# Designing a minibinder against an alpha/beta hydrolase

Target, an alpha/beta hydrolase: MTRSQGSDIMRVLFAHGFEGGPDGSKPTYMRDVLGWDVTSPVMSDLGWSIEDQTEVLLKLIDNGEYDLVIGSSMGGLAAANASGMREDLAFKMVLIAPAFGLYNSWENLTEEELDSWREEGIRRYSGFELEIDLGWDFMEAARRMSWPEIKHRTTIIHGSKDDVVPLEVSQRVSEGSDLVDLVVIDDGHRMKECLSQLADIASSLMSC

Starting binder: MSESISERLLRAIERMLASRGGKGPRAIDYAEDYFEEFVEALKKDGLLSEEEIEEFREEFEELIKFIRQ

Folding the sequences together gives this model.
């Protein structure tokens, strides 16, 4: 309350997706168009698993004050997990196509591929510009952390045409929680049309 | 007046390209995706006029043209 009059700039913690980075289009728009104060960590600083990425956010929310935690795809799942672990903190959330159900949907692997990963302990991930080895602990963390309980007021925005993370995961989460509202837009997984929604979503959340 | 929205966004695109070293097979594709995403949002938010958006597009095209040399 004492802060709102003298510093009414929105303080945002932004969690990028698995192949993203801290300087993507979304944090850029928030910062340079909306004028928000955005902290955007490198989500892989502690490792690649959802447990590692959630820990990045936990360290920041324990040591900073944010009005909003905003996460995209896997960063959205990390934010949701952090919410479940810090019920007493006062931030609100925007989740952009969050990757709930990560264990069941990671690269659409066959049982044979999963068995091979488990037995060998390591599997190569080859993305556009990302070549890394993922230990089986990546999937163990995904199994435990695919469906966190959200403890903060949250708006999920999700594309109806998302062919990477199905809209149904967000429908499930919003139907299961009085804290979570869902906004569906005509978009795919990259959520390119969400930038123009962010100011209104944030304003609506802050007025609750 | 020293820095418009389009100037800030062009600088952000330049920083994104520099962080990738301009080497990725998709670096220019990423820049074009960012640019179009920003243009669509700026139109919907009503933050730039059509004339300002056209100027932004011309500046972006000059940046890409320079990089392709």
């Amino acid at each position: 309350m004492t802060r709102s009059q003298g510093s009414d700039i929105m303080r945002v913690l932004f969690a990028h997706g698995f192949e993203g980075g801290p300087d993507g289009s979304k944090p850029t728009y928030m910062r340079d168009v909306l004028g928000w104060d955005v902290t955007s960590p490198v989500m892989s600083d502690l490792g690649w698993s959802i447990e590692d990425q959630t820990e990045v956010l936990l360290k920041l929310i324990d040591n900073g004050e944010y009005d909003l935690v905003i996460g995209s795809s896997m960063g959205g799942l990390a934010a949701a997990n952090a919410s479940g672990m810090r019920e007493d903190l006062a931030f609100k959330m925007v989740l952009i196509a969050p990757a709930f159900g990560l264990y069941n949907s990671w690269e659409n692997l066959t049982e044979e591929e999963l068995d091979s990963w488990r037995e060998e302990g390591i599997r190569r991930y080859s993305g556009f510009e990302l070549e890394i080895d993922l230990g089986w602990d990546f999937m163990e963390a995904a199994r435990r952390m695919s469906w966190p309980e959200i403890k903060h007021r949250t708006t999920i925005i999700h594309g109806s045409k998302d062919d990477v993370v199905p809209l149904e995961v967000s429908q499930r989460v919003s139907e299961g929680s009085d804290l979570v509202d869902l906004v569906v837009i005509d978009d795919g997984h990259r959520m390119k049309e969400c930038l123009s929604q962010l100011a209104d979503i944030a304003s609506s959340l802050m007025s609750c | 007046m020293s820095e418009s929205i389009s100037e800030r966004l062009l600088r952000a695109i330049e920083r994104m390209l520099a962080s990738r070293g301009g080497k990725g097979p998709r670096a220019i594709d990423y820049a074009e995706d960012y640019f179009e995403e920003f243009v669509e949002a700026l139109k919907k938010d009503g933050l730039l006029s059509e004339e300002e958006i056209e100027e932004f597009r011309e500046e972006f095209e000059e940046l890409i043209k320079f990089i392709r040399q």

All structures and binding effects described here are predicted by computation, and none has been measured.

## The binder's second helix

What happens when K44S shortens a lysine on the binder's second helix to serine?

Result: The candidate ranks worse, and the starting design remains the incumbent, the best design so far. Binder Lys44 forms a salt bridge with target Glu193 and rests against target Ser196. Serine can hydrogen bond to Ser196, but it has neither the charge nor the reach to pair with Glu193, which probably explains the drop. Binder Leu42 also loses contact with target Tyr29.

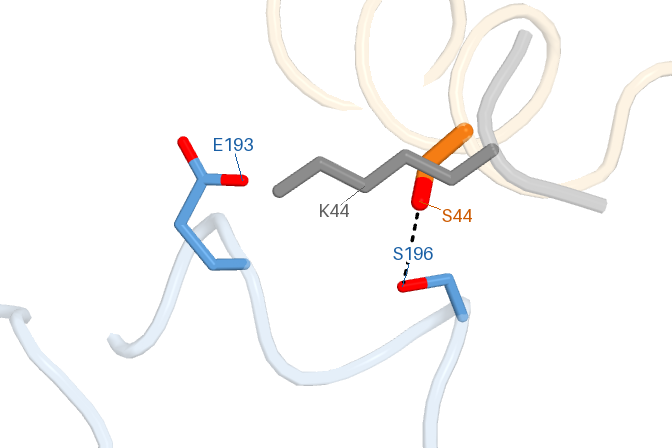
K44S beside target Glu193 and Ser196, with the old side chain in gray, the new one in orange and target residues in blue. Only one of the repeated predictions is pictured each time, with dashes for its possible hydrogen bonds; only those that persist from model to model count as bonds in the text.

How does the binder respond to D45K, a charge reversal at the next position?

Result: The substitution is predicted to be harmless but brings no gain, so it is not kept. Binder Asp45 hydrogen bonds to target Tyr29 and packs against Ser196. Lysine keeps the Ser196 contact and trades the hydrogen bond for a salt bridge with target Asp200, apparently an even exchange. Binder Leu42 again parts from Tyr29, suggesting that this contact can be spared.

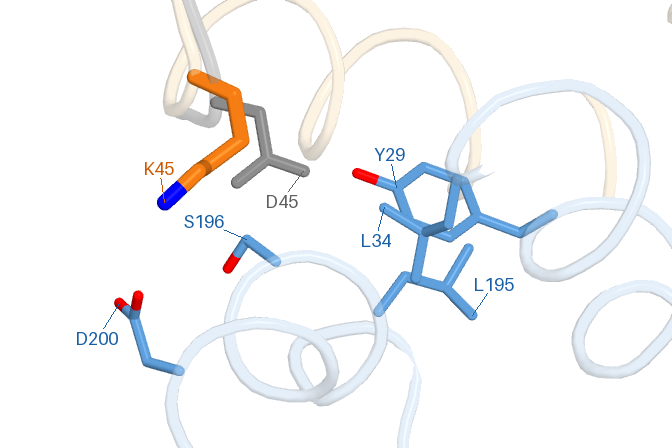
D45K with target Tyr29, Leu34, Leu195, Ser196 and Asp200.

What follows from F38N, which puts a small amide in place of an aromatic ring?

Result: This candidate ranks far worse and is dropped. In the incumbent, binder Phe38 sits among target Ser25, Thr28, Tyr29 and Leu195, where a large nonpolar ring can shield the surface from water. With asparagine, the binder has no reliable predicted placement, so its contacts cannot be described. A likely reason is that the smaller, polar side chain leaves this site poorly filled.

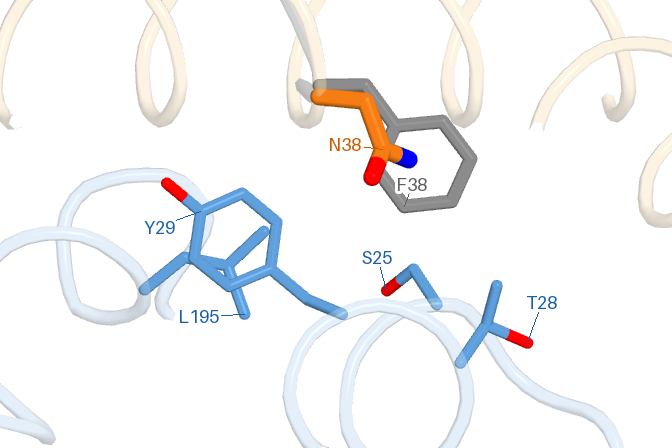
F38N, overlaid on the earlier design's pose, with target Ser25, Thr28, Tyr29 and Leu195.

How does Y30R, from tyrosine to arginine earlier in the same helix, compare with the incumbent?

Result: Predicted affinity is higher, and the Y30R design becomes the incumbent. Binder Tyr30 lies against Phe128 and Glu129 in a target loop, whereas arginine forms a salt bridge with Glu129. A positive side chain is a natural partner for glutamate, but this comparison alone cannot tell whether the benefit comes from adding arginine or removing tyrosine.

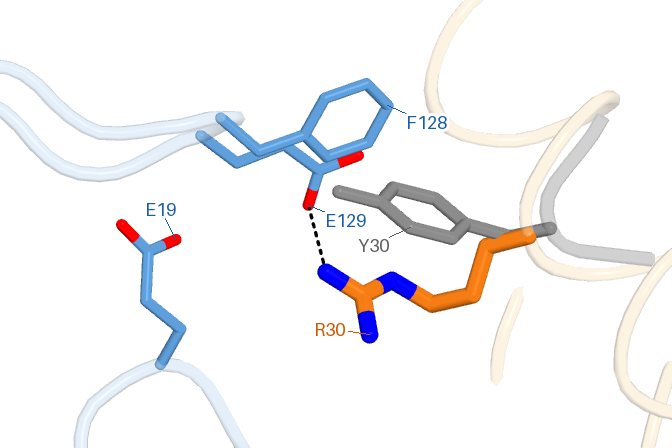
Y30R with target Glu19, Phe128 and Glu129.

What does Y34M do, one helical turn further along?

Result: It is predicted to be helpful and is carried forward, making Y30R+Y34M the incumbent. Tyrosine and methionine at binder position 34 both pack against target Gly24 and Ser25, so the contacts do not explain the gain. Possibly the slimmer, flexible methionine fits this stretch of target backbone more comfortably than a rigid ring.

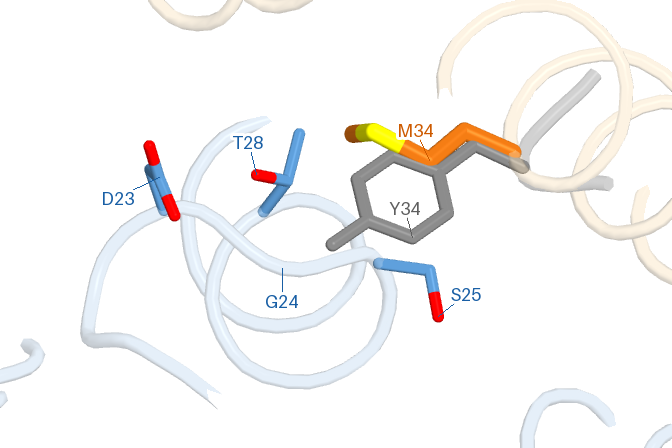
Y34M with target Asp23, Gly24, Ser25 and Thr28.

## Both helices and the surfaces they face

What is the effect of S19D, which adds a negative charge to the binder's first helix?

Result: The ranking is essentially unchanged, and serine stays. Binder Ser19 hydrogen bonds to target Asp23, while aspartate makes no lasting contact with the target. Two carboxylates would not be expected to pair, and losing the hydrogen bond at no evident cost suggests that it contributes little.

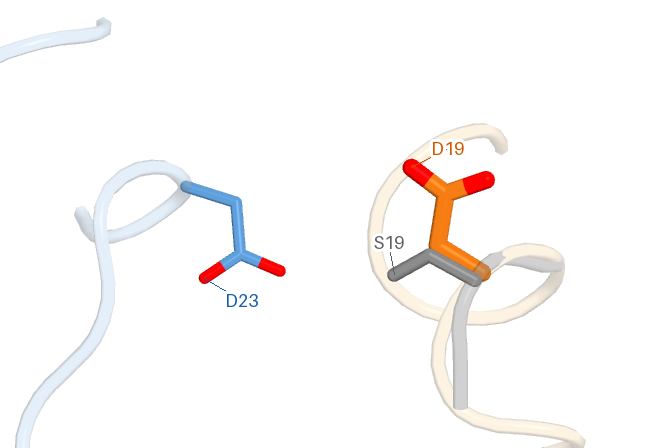
S19D near target Asp23.

How does the design fare with L9K, from leucine to lysine near the start of that helix?

Result: Predicted affinity is much lower, and the incumbent stands. Binder Leu9 packs against target Val33, a match of two nonpolar side chains. The lysine candidate cannot be placed on the target with confidence. Burying a charge against valine would be costly, and the substitution might also disturb the packing between the binder's own helices.

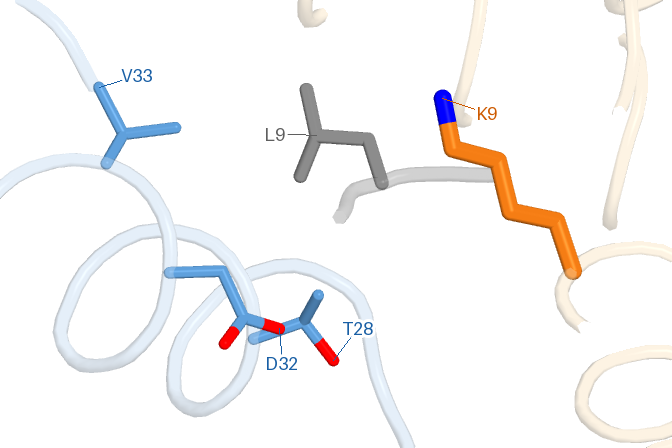
L9K, overlaid on the earlier design's pose, with target Thr28, Asp32 and Val33.

What happens when R26L replaces an arginine on the second helix with leucine?

Result: The substitution is predicted to be harmful and is not kept. Binder Arg26 packs against target Phe128 and Glu129 and donates a hydrogen bond to the backbone of Phe128. Leucine preserves the packing, but its side chain cannot hydrogen bond. That bond, perhaps together with a positive charge near Glu129, seems to be what arginine adds.

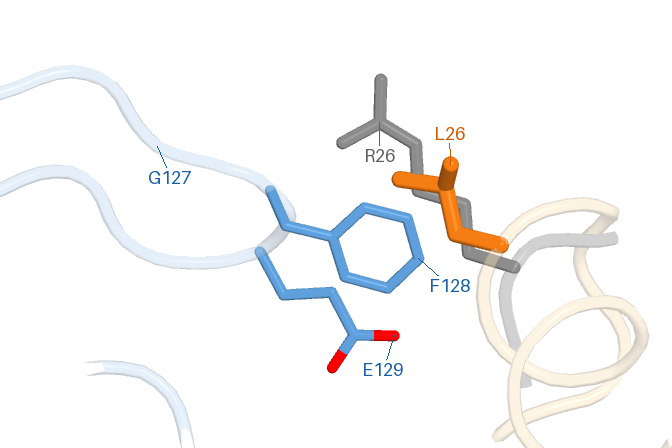
R26L with target Gly127, Phe128 and Glu129.

Where does E37T, from glutamate to the shorter threonine, leave the design?

Result: It ranks far worse, so glutamate stays. Binder Glu37 hydrogen bonds to target Ser25 and packs against Lys192 and Leu195, spanning two separate stretches of the target chain. Threonine reaches only Leu195, and neighboring binder Phe38 loses its own contact with that leucine. The position appears to need glutamate's reach and polar tip, which may also help seat Phe38.

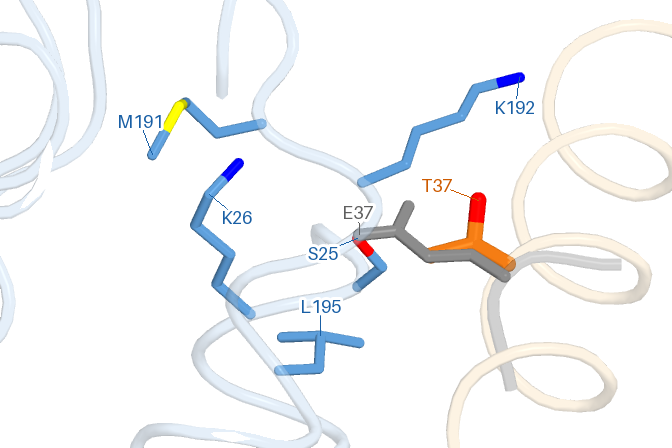
E37T with target Ser25, Lys26, Met191, Lys192 and Leu195.

What comes of R8E, a charge reversal on the first helix?

Result: A large fall in predicted affinity leaves the incumbent in place. Binder Arg8 lies against target Asp32 and hydrogen bonds to its backbone. No trustworthy complex is predicted for the glutamate candidate, so any explanation is tentative. Glutamate cannot donate that hydrogen bond, and it would bring a negative charge close to an acidic target residue.

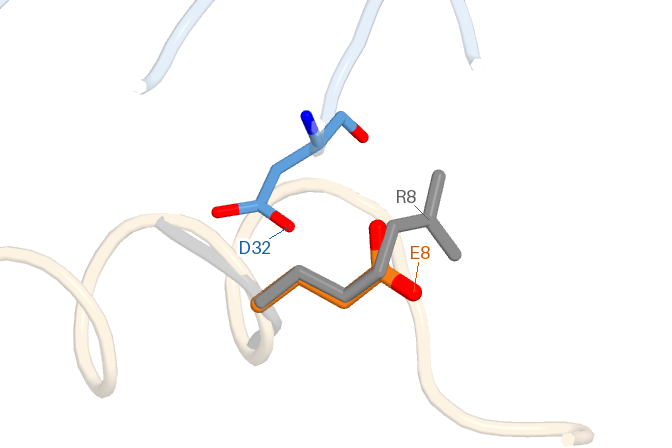
R8E, overlaid on the earlier design's pose, with target Asp32.

How does R20H, from arginine to histidine further along that helix, affect the ranking?

Result: The candidate ranks about level with the incumbent and is not adopted. Binder Arg20 forms salt bridges with target Asp23 and Glu129, whereas the shorter, mostly neutral histidine only grazes Asp23. The salt bridges therefore seem dispensable, perhaps because water competes well for these charges.

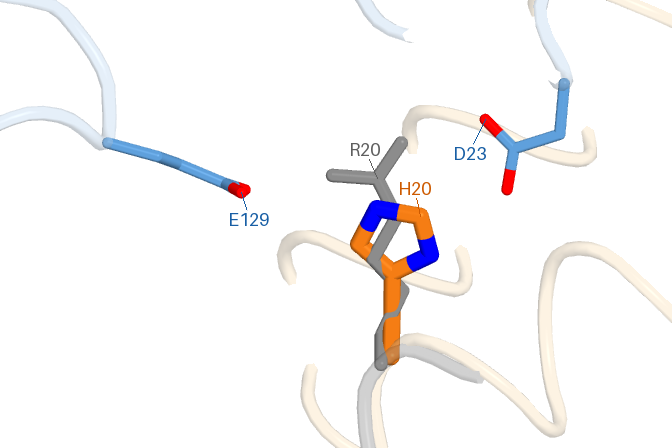
R20H with target Asp23 and Glu129.

What does E37Y do by placing an aromatic side chain at binder position 37?

Result: Predicted affinity is much lower, and Glu37 is retained. Tyrosine packs against target Ser25, Lys192 and Leu195, and hydrogen bonds to target Lys26 and the backbones of Arg190 and Met191. Despite these added contacts, it shares two losses with threonine: the hydrogen bond to Ser25, and the packing of binder Phe38 against Leu195. Both replacements also remove a negative charge near the target's lysines. Any of these changes could be responsible, and a richer set of contacts evidently does not guarantee a better ranking.

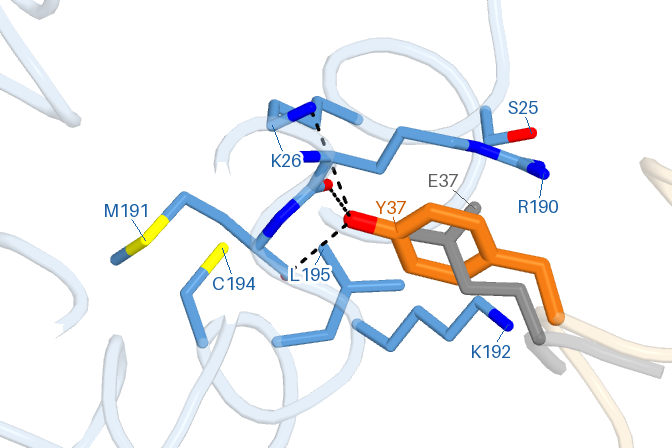
E37Y with target Ser25, Lys26, Arg190, Met191, Lys192 and Leu195.

## Around target Phe128, Glu129 and Asp32

How does R30F, which returns an aromatic ring to binder position 30, compare?

Result: Predicted affinity hardly moves, and arginine stays. Binder Arg30 pairs with target Glu129, while phenylalanine has no stable target contact. The salt bridge is thus unlikely to be the main reason Y30R ranks better. That gain may owe more to removing tyrosine, possibly its hydroxyl group, though the contacts do not settle this.

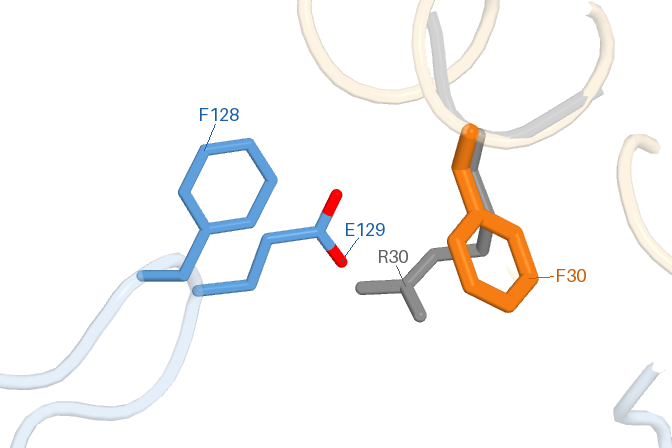
R30F with target Phe128 and Glu129.

What changes with R15T, from arginine to threonine midway along the first helix?

Result: The substitution is predicted to be harmless, with no advantage, and the incumbent is kept. Binder Arg15 only brushes target Asp32, and threonine makes no persistent contact. Unlike binder Arg8, which engages the same aspartate closely, this arginine appears to have little to lose.

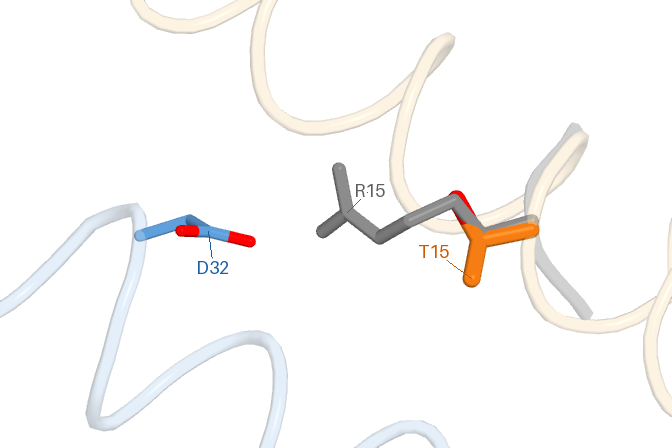
R15T near target Asp32.

And what of R30I, which puts a branched aliphatic side chain at binder position 30?

Result: This candidate ranks about the same as the incumbent and does not replace it. Isoleucine gives up the salt bridge with target Glu129 and packs against Phe128 instead, while binder Leu42 loses contact with target Val33. Arginine, phenylalanine and isoleucine perform alike despite different contacts, which suggests that no particular interaction is required here.

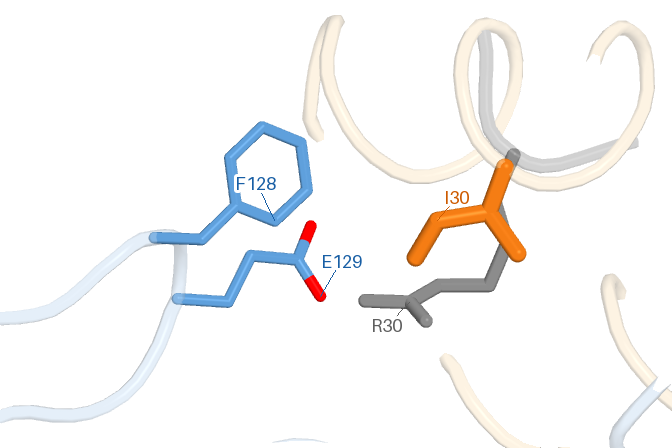
R30I with target Phe128 and Glu129.

## What the target wants from a binder

The best design overall is Y30R+Y34M. It ranks far better than the starting binder, and its interface is predicted with confidence.

Final binder: MSESISERLLRAIERMLASRGGKGPRAIDRAEDMFEEFVEALKKDGLLSEEEIEEFREEFEELIKFIRQ

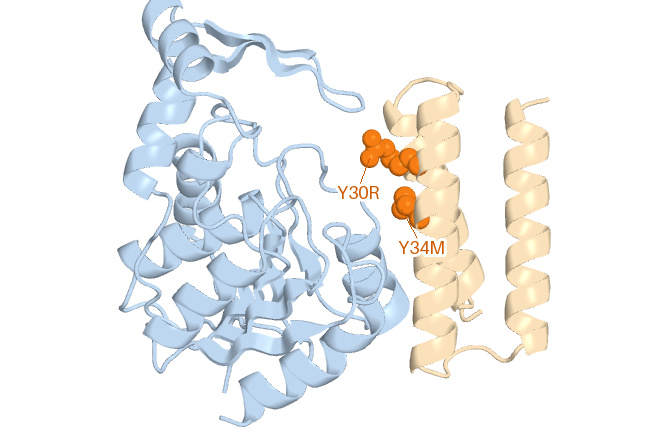
The whole final complex, with the target in pale blue, the binder in pale orange and the substituted side chains, Arg30 and Met34, as orange spheres.

The predictions favor two nonpolar anchors on the binder: Phe38 among target Ser25, Thr28, Tyr29 and Leu195, and Leu9 against target Val33. They also strongly favor binder Glu37, which links target Ser25 to Lys192 and Leu195, and binder Arg8, which bonds to the backbone of target Asp32. Further support appears to come from long, positive side chains at binder positions 26 and 44, reaching the backbone of target Phe128 and the carboxylate of Glu193, respectively.

Flexible methionine is preferred to tyrosine at binder position 34, over target Gly24 and Ser25. At binder position 30, arginine is preferred to tyrosine, and phenylalanine or isoleucine serves about as well as arginine. Binder positions 15, 19, 20 and 45 each tolerate the one substitution tried.

The predictions argue against polar or charged replacements for the nonpolar anchors, an acid at position 8, threonine or tyrosine at position 37, and side chains that give up the polar contacts at positions 26 and 44.